The target is a bacterial GCN5-related N-acetyltransferase, or possibly one domain of it. Its binding site spans helices, strands and loops, and the binder is an 81-residue minibinder.

Target sequence: MILETERLFLREMTPEDADALALVLSDPESMKFYPHPFSREEVENWIKWNQGNYEKYGFGLWAVCLKESGEMIGDCGITMQQVENDFFPEIGYHLRKEFRGEGYATEAAKACAEFAKTRGMKKIISYMKSDNLPSRHVAERNGMKFAKAFTKTVMGKVVEDEVLYMKDL

Starting binder: MSQAEMELLYLVNVADQLYPLMTEDEQREFAEILREYRDARRAGDLDEADLAFRNGRLRSIIASVFERNPGLDPSFISRRR

The predicted pose of the binder on its target:
């Protein structure tokens, strides 16, 4: 167990989590803002990638589990993102659709923000397509403020129609 | 955490995803950079100049991989999109 909230605990992913993660990462509706839903191989690689991040840095995206049942309902955690010439931690999450609307995403994201603060991070961000209103609402509920419309660049490749939310920690 | 350290963590994430496309020399250099960072972090001895130098080494590896692979789309790196 890495983080604990009122209703949730966050733990490191294991290979046994592939089935539960596929319920969100391989679901076309849940992944509609992504180029495609994850294949089984991509889910397994996601787990391995996060396991590597825990070892290298002490953070990544964690399994989000209900305290009451131990059931994994998605993932949430921290990655580093480039915005123009600066770098910021981003809080990201993916919840199974059955568990949306209960405040779980906000609860997990708040715990991750507190973790970021203890690691000496001064700001956190979220970015999403401008029409992704549910994600914008989660950012706002997390106390983040709209900063700007921006074009994200990843190694010289432009991604359009993004909005940036930011919060001081 | 400094901008140099946050950049390093970002570049390592990028490099990790490109690892299968690296040469053996690039893979060895990447592994050495990770070991240096981990040792310095564990020792509580993160020097800004050392971090900046490691970032330059990482950028060089990443640039070489993209140069050899001009069709590669880097936008997947931060969100698996």
């Amino acid at each position: 167990m890495i983080l604990e909230t009122e209703r949730l605990f966050l733990r490191e992913m294991t290979p046994e989590d592939a089935d539960a993660l596929a319920l969100v990462l391989s679901d076309p509706e849940s992944m509609k803002f992504y180029p495609h839903p994850f294949s089984r191989e991509e889910v397994e690689n996601w787990i391995k990638w996060n396991q590597g991040n825990y070892e290298k840095y002490g953070f990544g995206l964690w399994a989000v589990c209900l305290k009451e049942s131990g059931e994994m309902i998605g993932d949430c955690g921290i990655t580093m993102q480039q915005v123009e010439n600066d770098f910021f931690p981003e809080i990201g999450y993916h919840l199974r659709k059955e568990f949306r609307g209960e405040g779980y995403a906000t609860e997990a994201a708040k715990a991750c923000a507190e973790f970021a603060k203890t690691r000496g991070m001064k700001k956190i961000i979220s970015y999403m397509k401008s029409d992704n209103l549910p994600s914008r609402h989660v950012a706002e509920r997390n106390g983040m403020k709209f900063a700007k419309a921006f074009t994200k660049t990843v190694m010289g490749k432009v991604v359009e129609d993004e909005v940036l939310y930011m919060k001081d920690l | 955490m400094s901008q140099a350290e946050m950049e390093l963590l970002y570049l390592v994430n990028v490099a990790d995803q490109l690892y299968p496309l690296m040469t053996e020399d690039e893979q060895r250099e990447f592994a050495e950079i990770l070991r240096e960072y981990r040792d310095a972090r564990r020792a509580g001895d993160l020097d800004e100049a050392d971090l900046a130098f490691r970032n330059g080494r990482l950028r060089s590896i990443i640039a070489s991989v993209f140069e050899r692979n001009p069709g590669l789309d880097p936008s997947f790196i931060s969100r698996r999109r």

All structures and binding effects here are computed, and none was measured. Each step changes the parent, meaning the best design so far.

## Step 1: R38L

The binder's R38, in helix 2, forms a salt bridge with the target's E55. If R38L is applied, predicted binding goes up sharply, and this design becomes the parent.

Leucine only grazes the target's K56, while the binder's M1 and P74 gain contacts with target M80 and V159. Removing a positive charge near K56 may outweigh the lost salt bridge.

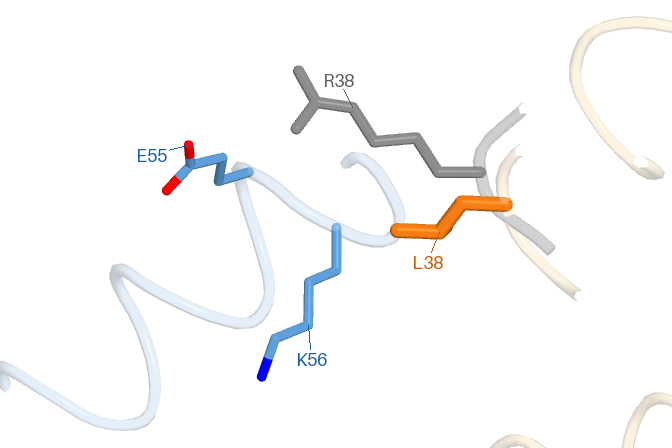
R38L near target E55 and K56, with the old side chain gray, the new one orange and target residues blue. The close-ups each come from a single predicted structure, whose polar contacts are dashed; the text follows the consensus of the predictions, so the two can differ.

## Step 2: E7L and I62V

The binder's E7 (helix 1) rests against target F87, and its I62 (helix 3) against target M155. Carrying E7L and I62V, the binder is predicted to attach far less firmly, so the parent stays.

No reliable bound arrangement emerges. Both changes alter existing contacts, but neither can be blamed alone.

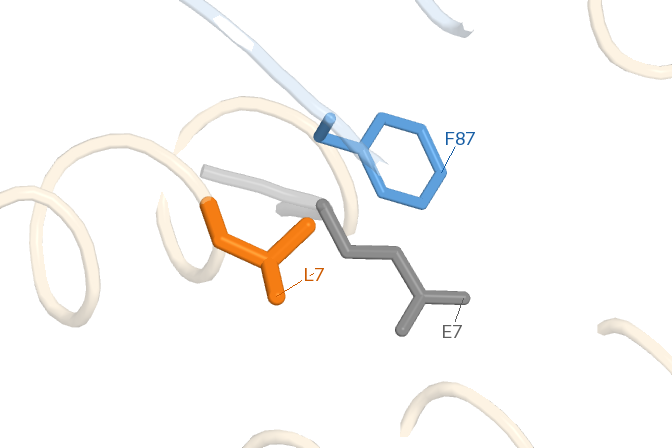
E7L beside target F87.

## Step 3: E7A and Y10D

E7A shortens the binder residue touching target F87, and Y10D replaces a helix 1 tyrosine lying against target M80, Q81, Q82 and F87. There is reason to expect that the pair makes binding much weaker, and it is dropped.

The binder's placement is again uncertain. A short, charged aspartate probably suits this partly nonpolar patch poorly, though E7A may contribute.

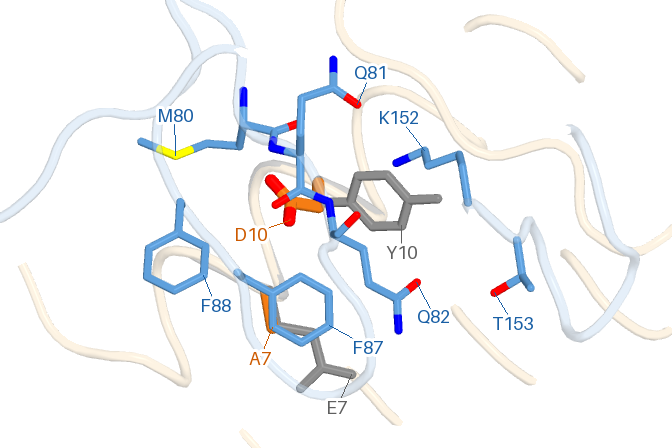
Y10D and E7A, laid onto the parent's pose, near target M80, Q81, Q82 and F87.

## Step 4: N13W

The binder's N13, in helix 1, touches target W49. The thing to know about N13W is that it weakens the predicted interaction, so it is not kept.

Tryptophan still meets W49 but finds no other partner. Its large, rigid ring may fit the space badly.

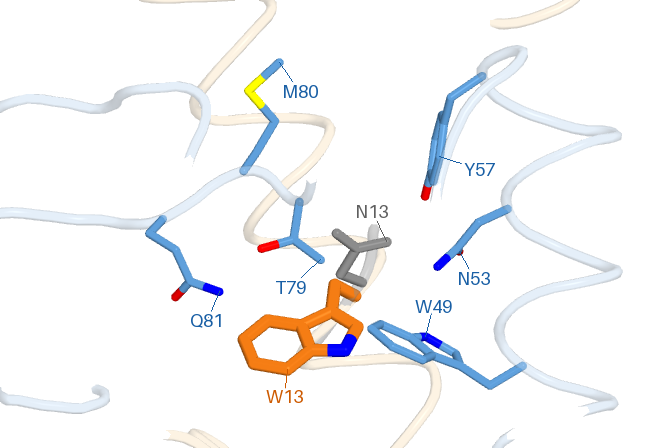
N13W among target W49, N53, Y57 and M80.

## Step 5: F76M

The binder's F76, in the C-terminal loop, has no lasting contact with the target. With F76M applied, predicted binding goes down, and the parent stays.

Methionine makes no lasting contact either, so the contacts do not explain the drop.

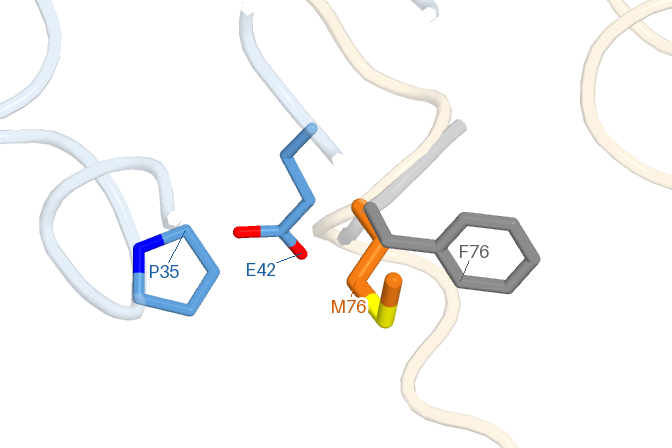
F76M with target P35 and E42.

## Step 6: N13M and R80P

The binder's N13 touches target W49, and its loop residue R80 only brushes target Y34, H94 and Y127. Carrying N13M and R80P, the binder is expected to attach far more firmly, and both changes enter the parent.

M13 lies against target W49, N53, Y57, T79 and M80, with a backbone hydrogen bond to W49. P80 meets target F38 and W46. The binder's Q17 also reaches W49, while its I77 leaves target V154. Flexible methionine may fill the space among these residues, and proline may stiffen the loop against aromatic rings, but their contributions cannot be separated.

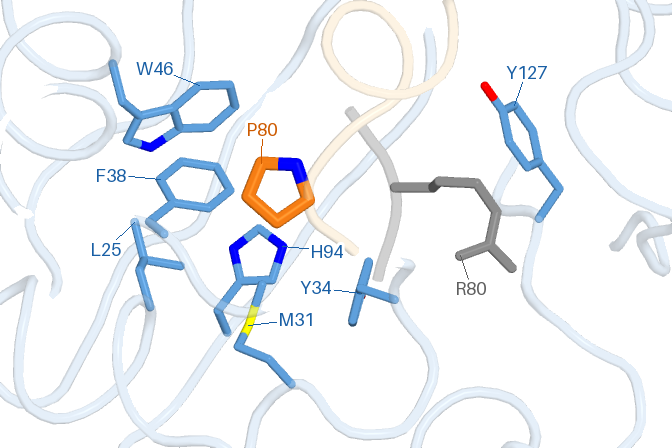
R80P among target Y34, F38, W46, H94 and Y127.

## Step 7: S75R

The binder's loop residue S75 lightly touches target P35 and V159. S75R is expected to make binding neither stronger nor weaker, and is not kept.

Arginine packs more fully against both, and binder F76 and I77 gain contacts with target P35 and V154. The added contact may only offset the cost of ordering a flexible loop.

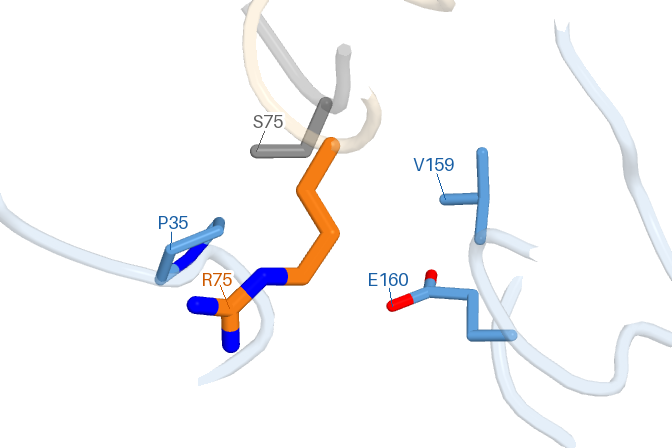
S75R near target P35, V159 and E160.

## Step 8: F76M

F76M is tried on the current parent, where the binder's F76 still lacks a steady target partner. This time it leaves the predicted interaction about the same, and the parent stays.

Methionine again finds no partner, and binder R41 loses a hydrogen bond to the backbone of target K56. The effect of this change may depend on the surrounding sequence.

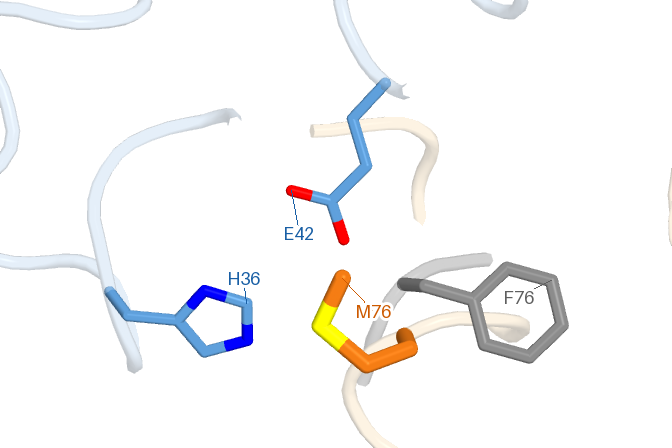
F76M with target H36 and E42.

## Step 9: M13F

The binder's M13 sits among target W49, N53, Y57, T79 and M80. If M13F is applied, predicted binding falls sharply, so methionine stays.

Phenylalanine packs only against W49, with a backbone hydrogen bond to Y57, and binder Q17 loses W49. Together with N13W, this suggests that rigid rings cannot reach where a slender, flexible chain can.

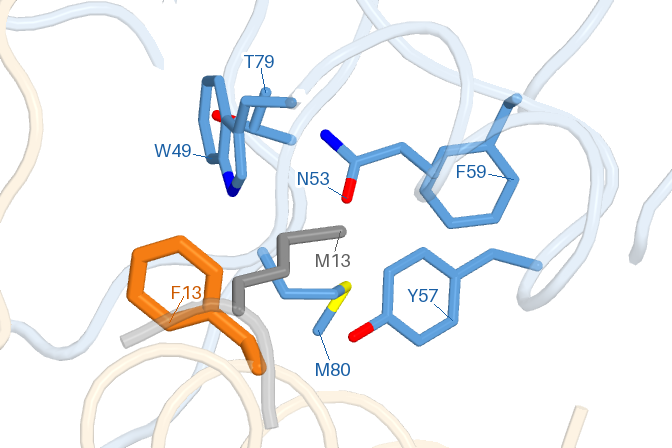
M13F among target W49, N53, Y57, T79 and M80.

## Step 10: Y10F and L38N

The binder's Y10 covers target M80, Q81, Q82 and F87, while its L38 grazes target K56. Carrying Y10F and L38N, the binder is predicted to hold much less firmly, and neither is kept.

F10 retains those partners, but N38 has no steady contact. Binder M1, R41 and I62 lose their contacts with target M80, K56 and M155, respectively. Asparagine may unsettle helix 2, though the missing tyrosine hydroxyl could also matter.

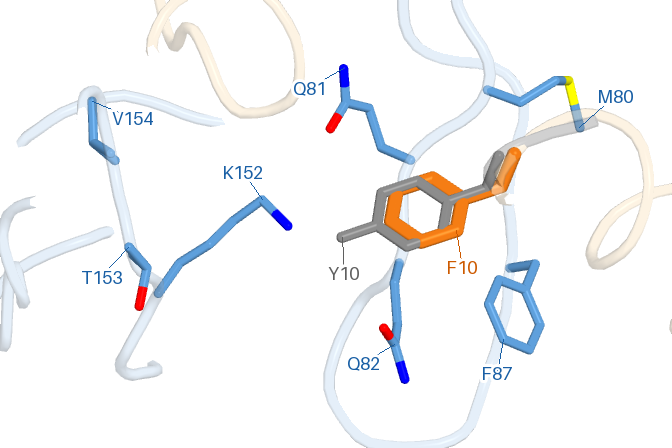
Y10F beside target M80, Q81, Q82 and F87.

## Step 11: L38K

L38K puts a positive charge where the binder's leucine skims target K56. There is reason to expect much weaker binding, and leucine stays.

Lysine finds no steady partner, binder R41 loses its hydrogen bond to the K56 backbone, and binder M1 leaves target M80. Repulsion from K56 would fit the predictions for both lysine and arginine here.

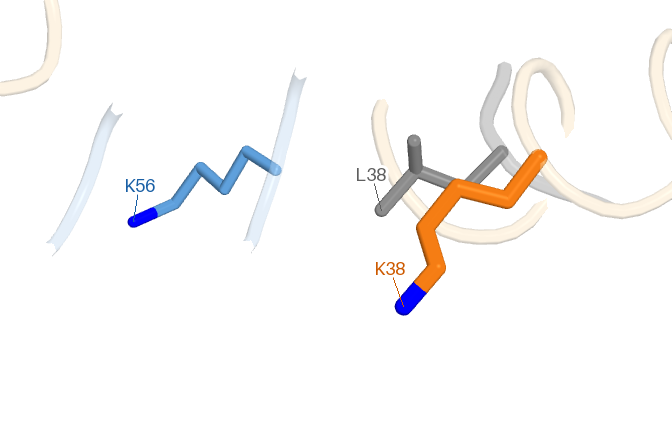
L38K near target K56.

## Step 12: L9I

The binder's L9, in helix 1, packs against target Y57 and M80. L9I strengthens the predicted interaction, and joins the parent.

Isoleucine keeps both partners. Binder R59 gains target M155, while binder M1 and V12 lose target M80 and Y57. The different branching may seat the helix better, but the contacts give no clear explanation.

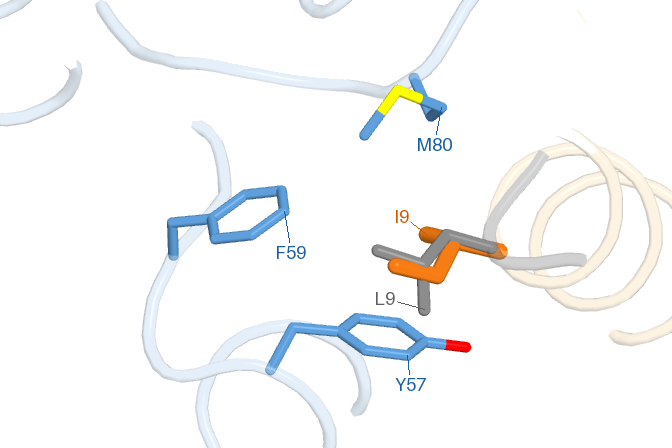
L9I against target Y57, F59 and M80.

## Step 13: R79G

The binder's loop residue R79 leans on target Y34. If R79G is applied, predicted binding stays roughly flat, and the parent is unchanged.

Glycine has no lasting contact, which suggests that the arginine's packing contributes little.

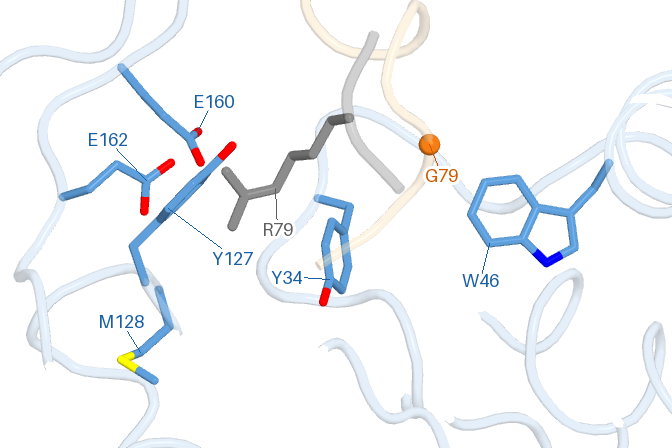
R79G with target Y34, W46 and Y127.

## Step 14: Q17R and E48D

The binder's Q17 (helix 1) touches target W49, and its E48 (helix 3) has no regular partner. Carrying Q17R and E48D, the binder is expected to attach about as firmly, so neither is adopted.

R17 still touches W49, and D48 remains unengaged. Binder V12 regains target Y57 as binder R59 loses target M155. Either long side chain can apparently rest on the tryptophan, though the two changes could mask each other.

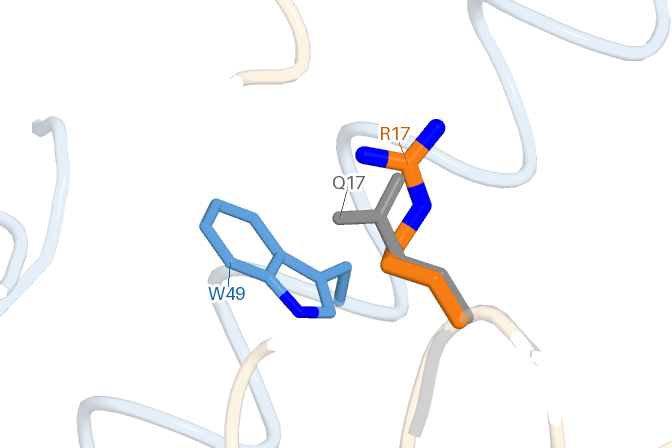
Q17R beside target W49.

## Step 15: L34E

The binder's L34, in helix 2, lies along target K56. L34E is expected to make binding neither stronger nor weaker, and the parent stays.

Glutamate keeps that packing and adds a salt bridge to K56, while binder V12 loses contact with the lysine. The cost of stripping water from the charges may cancel their attraction.

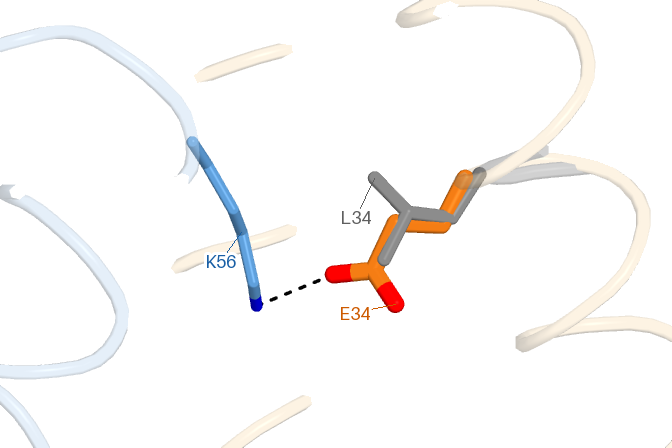
L34E beside target K56.

## What the target wants

The best design comes from step 12 and carries L9I, N13M, R38L and R80P. It is predicted to bind far better than the start, with a confidently modelled interface.

Final binder: MSQAEMELIYLVMVADQLYPLMTEDEQREFAEILREYLDARRAGDLDEADLAFRNGRLRSIIASVFERNPGLDPSFISRPR

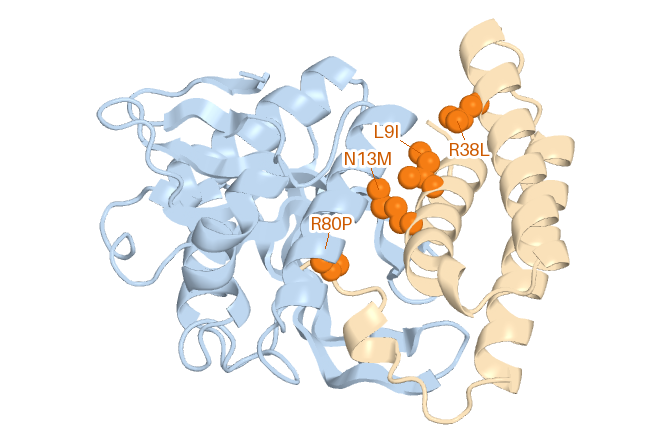
The final complex, with the target pale blue, the binder pale orange and the changed side chains as orange spheres.

The predictions favor a largely nonpolar face on binder helix 1, set against target W49, Y57, M80 and F87. They prefer isoleucine to leucine at binder position 9, and flexible methionine to aromatic rings at 13. Binder E7 and Y10 are best retained, although they were only changed in pairs.

Near target K56, the predictions favor leucine at binder position 38 and disfavor a positive charge there. Binder D16 already pairs with that lysine, and another salt bridge from position 34 brings no predicted gain.

Binder I62 and F66 cover target M155, so nonpolar side chains appear to suit them. In the loop, binder P80 finally rests on target W46 and W49, though its benefit was never isolated, and binder R81 pairs with target E90. Binder positions 75 and 79 look tolerant, and extra contacts alone do not ensure better predicted binding.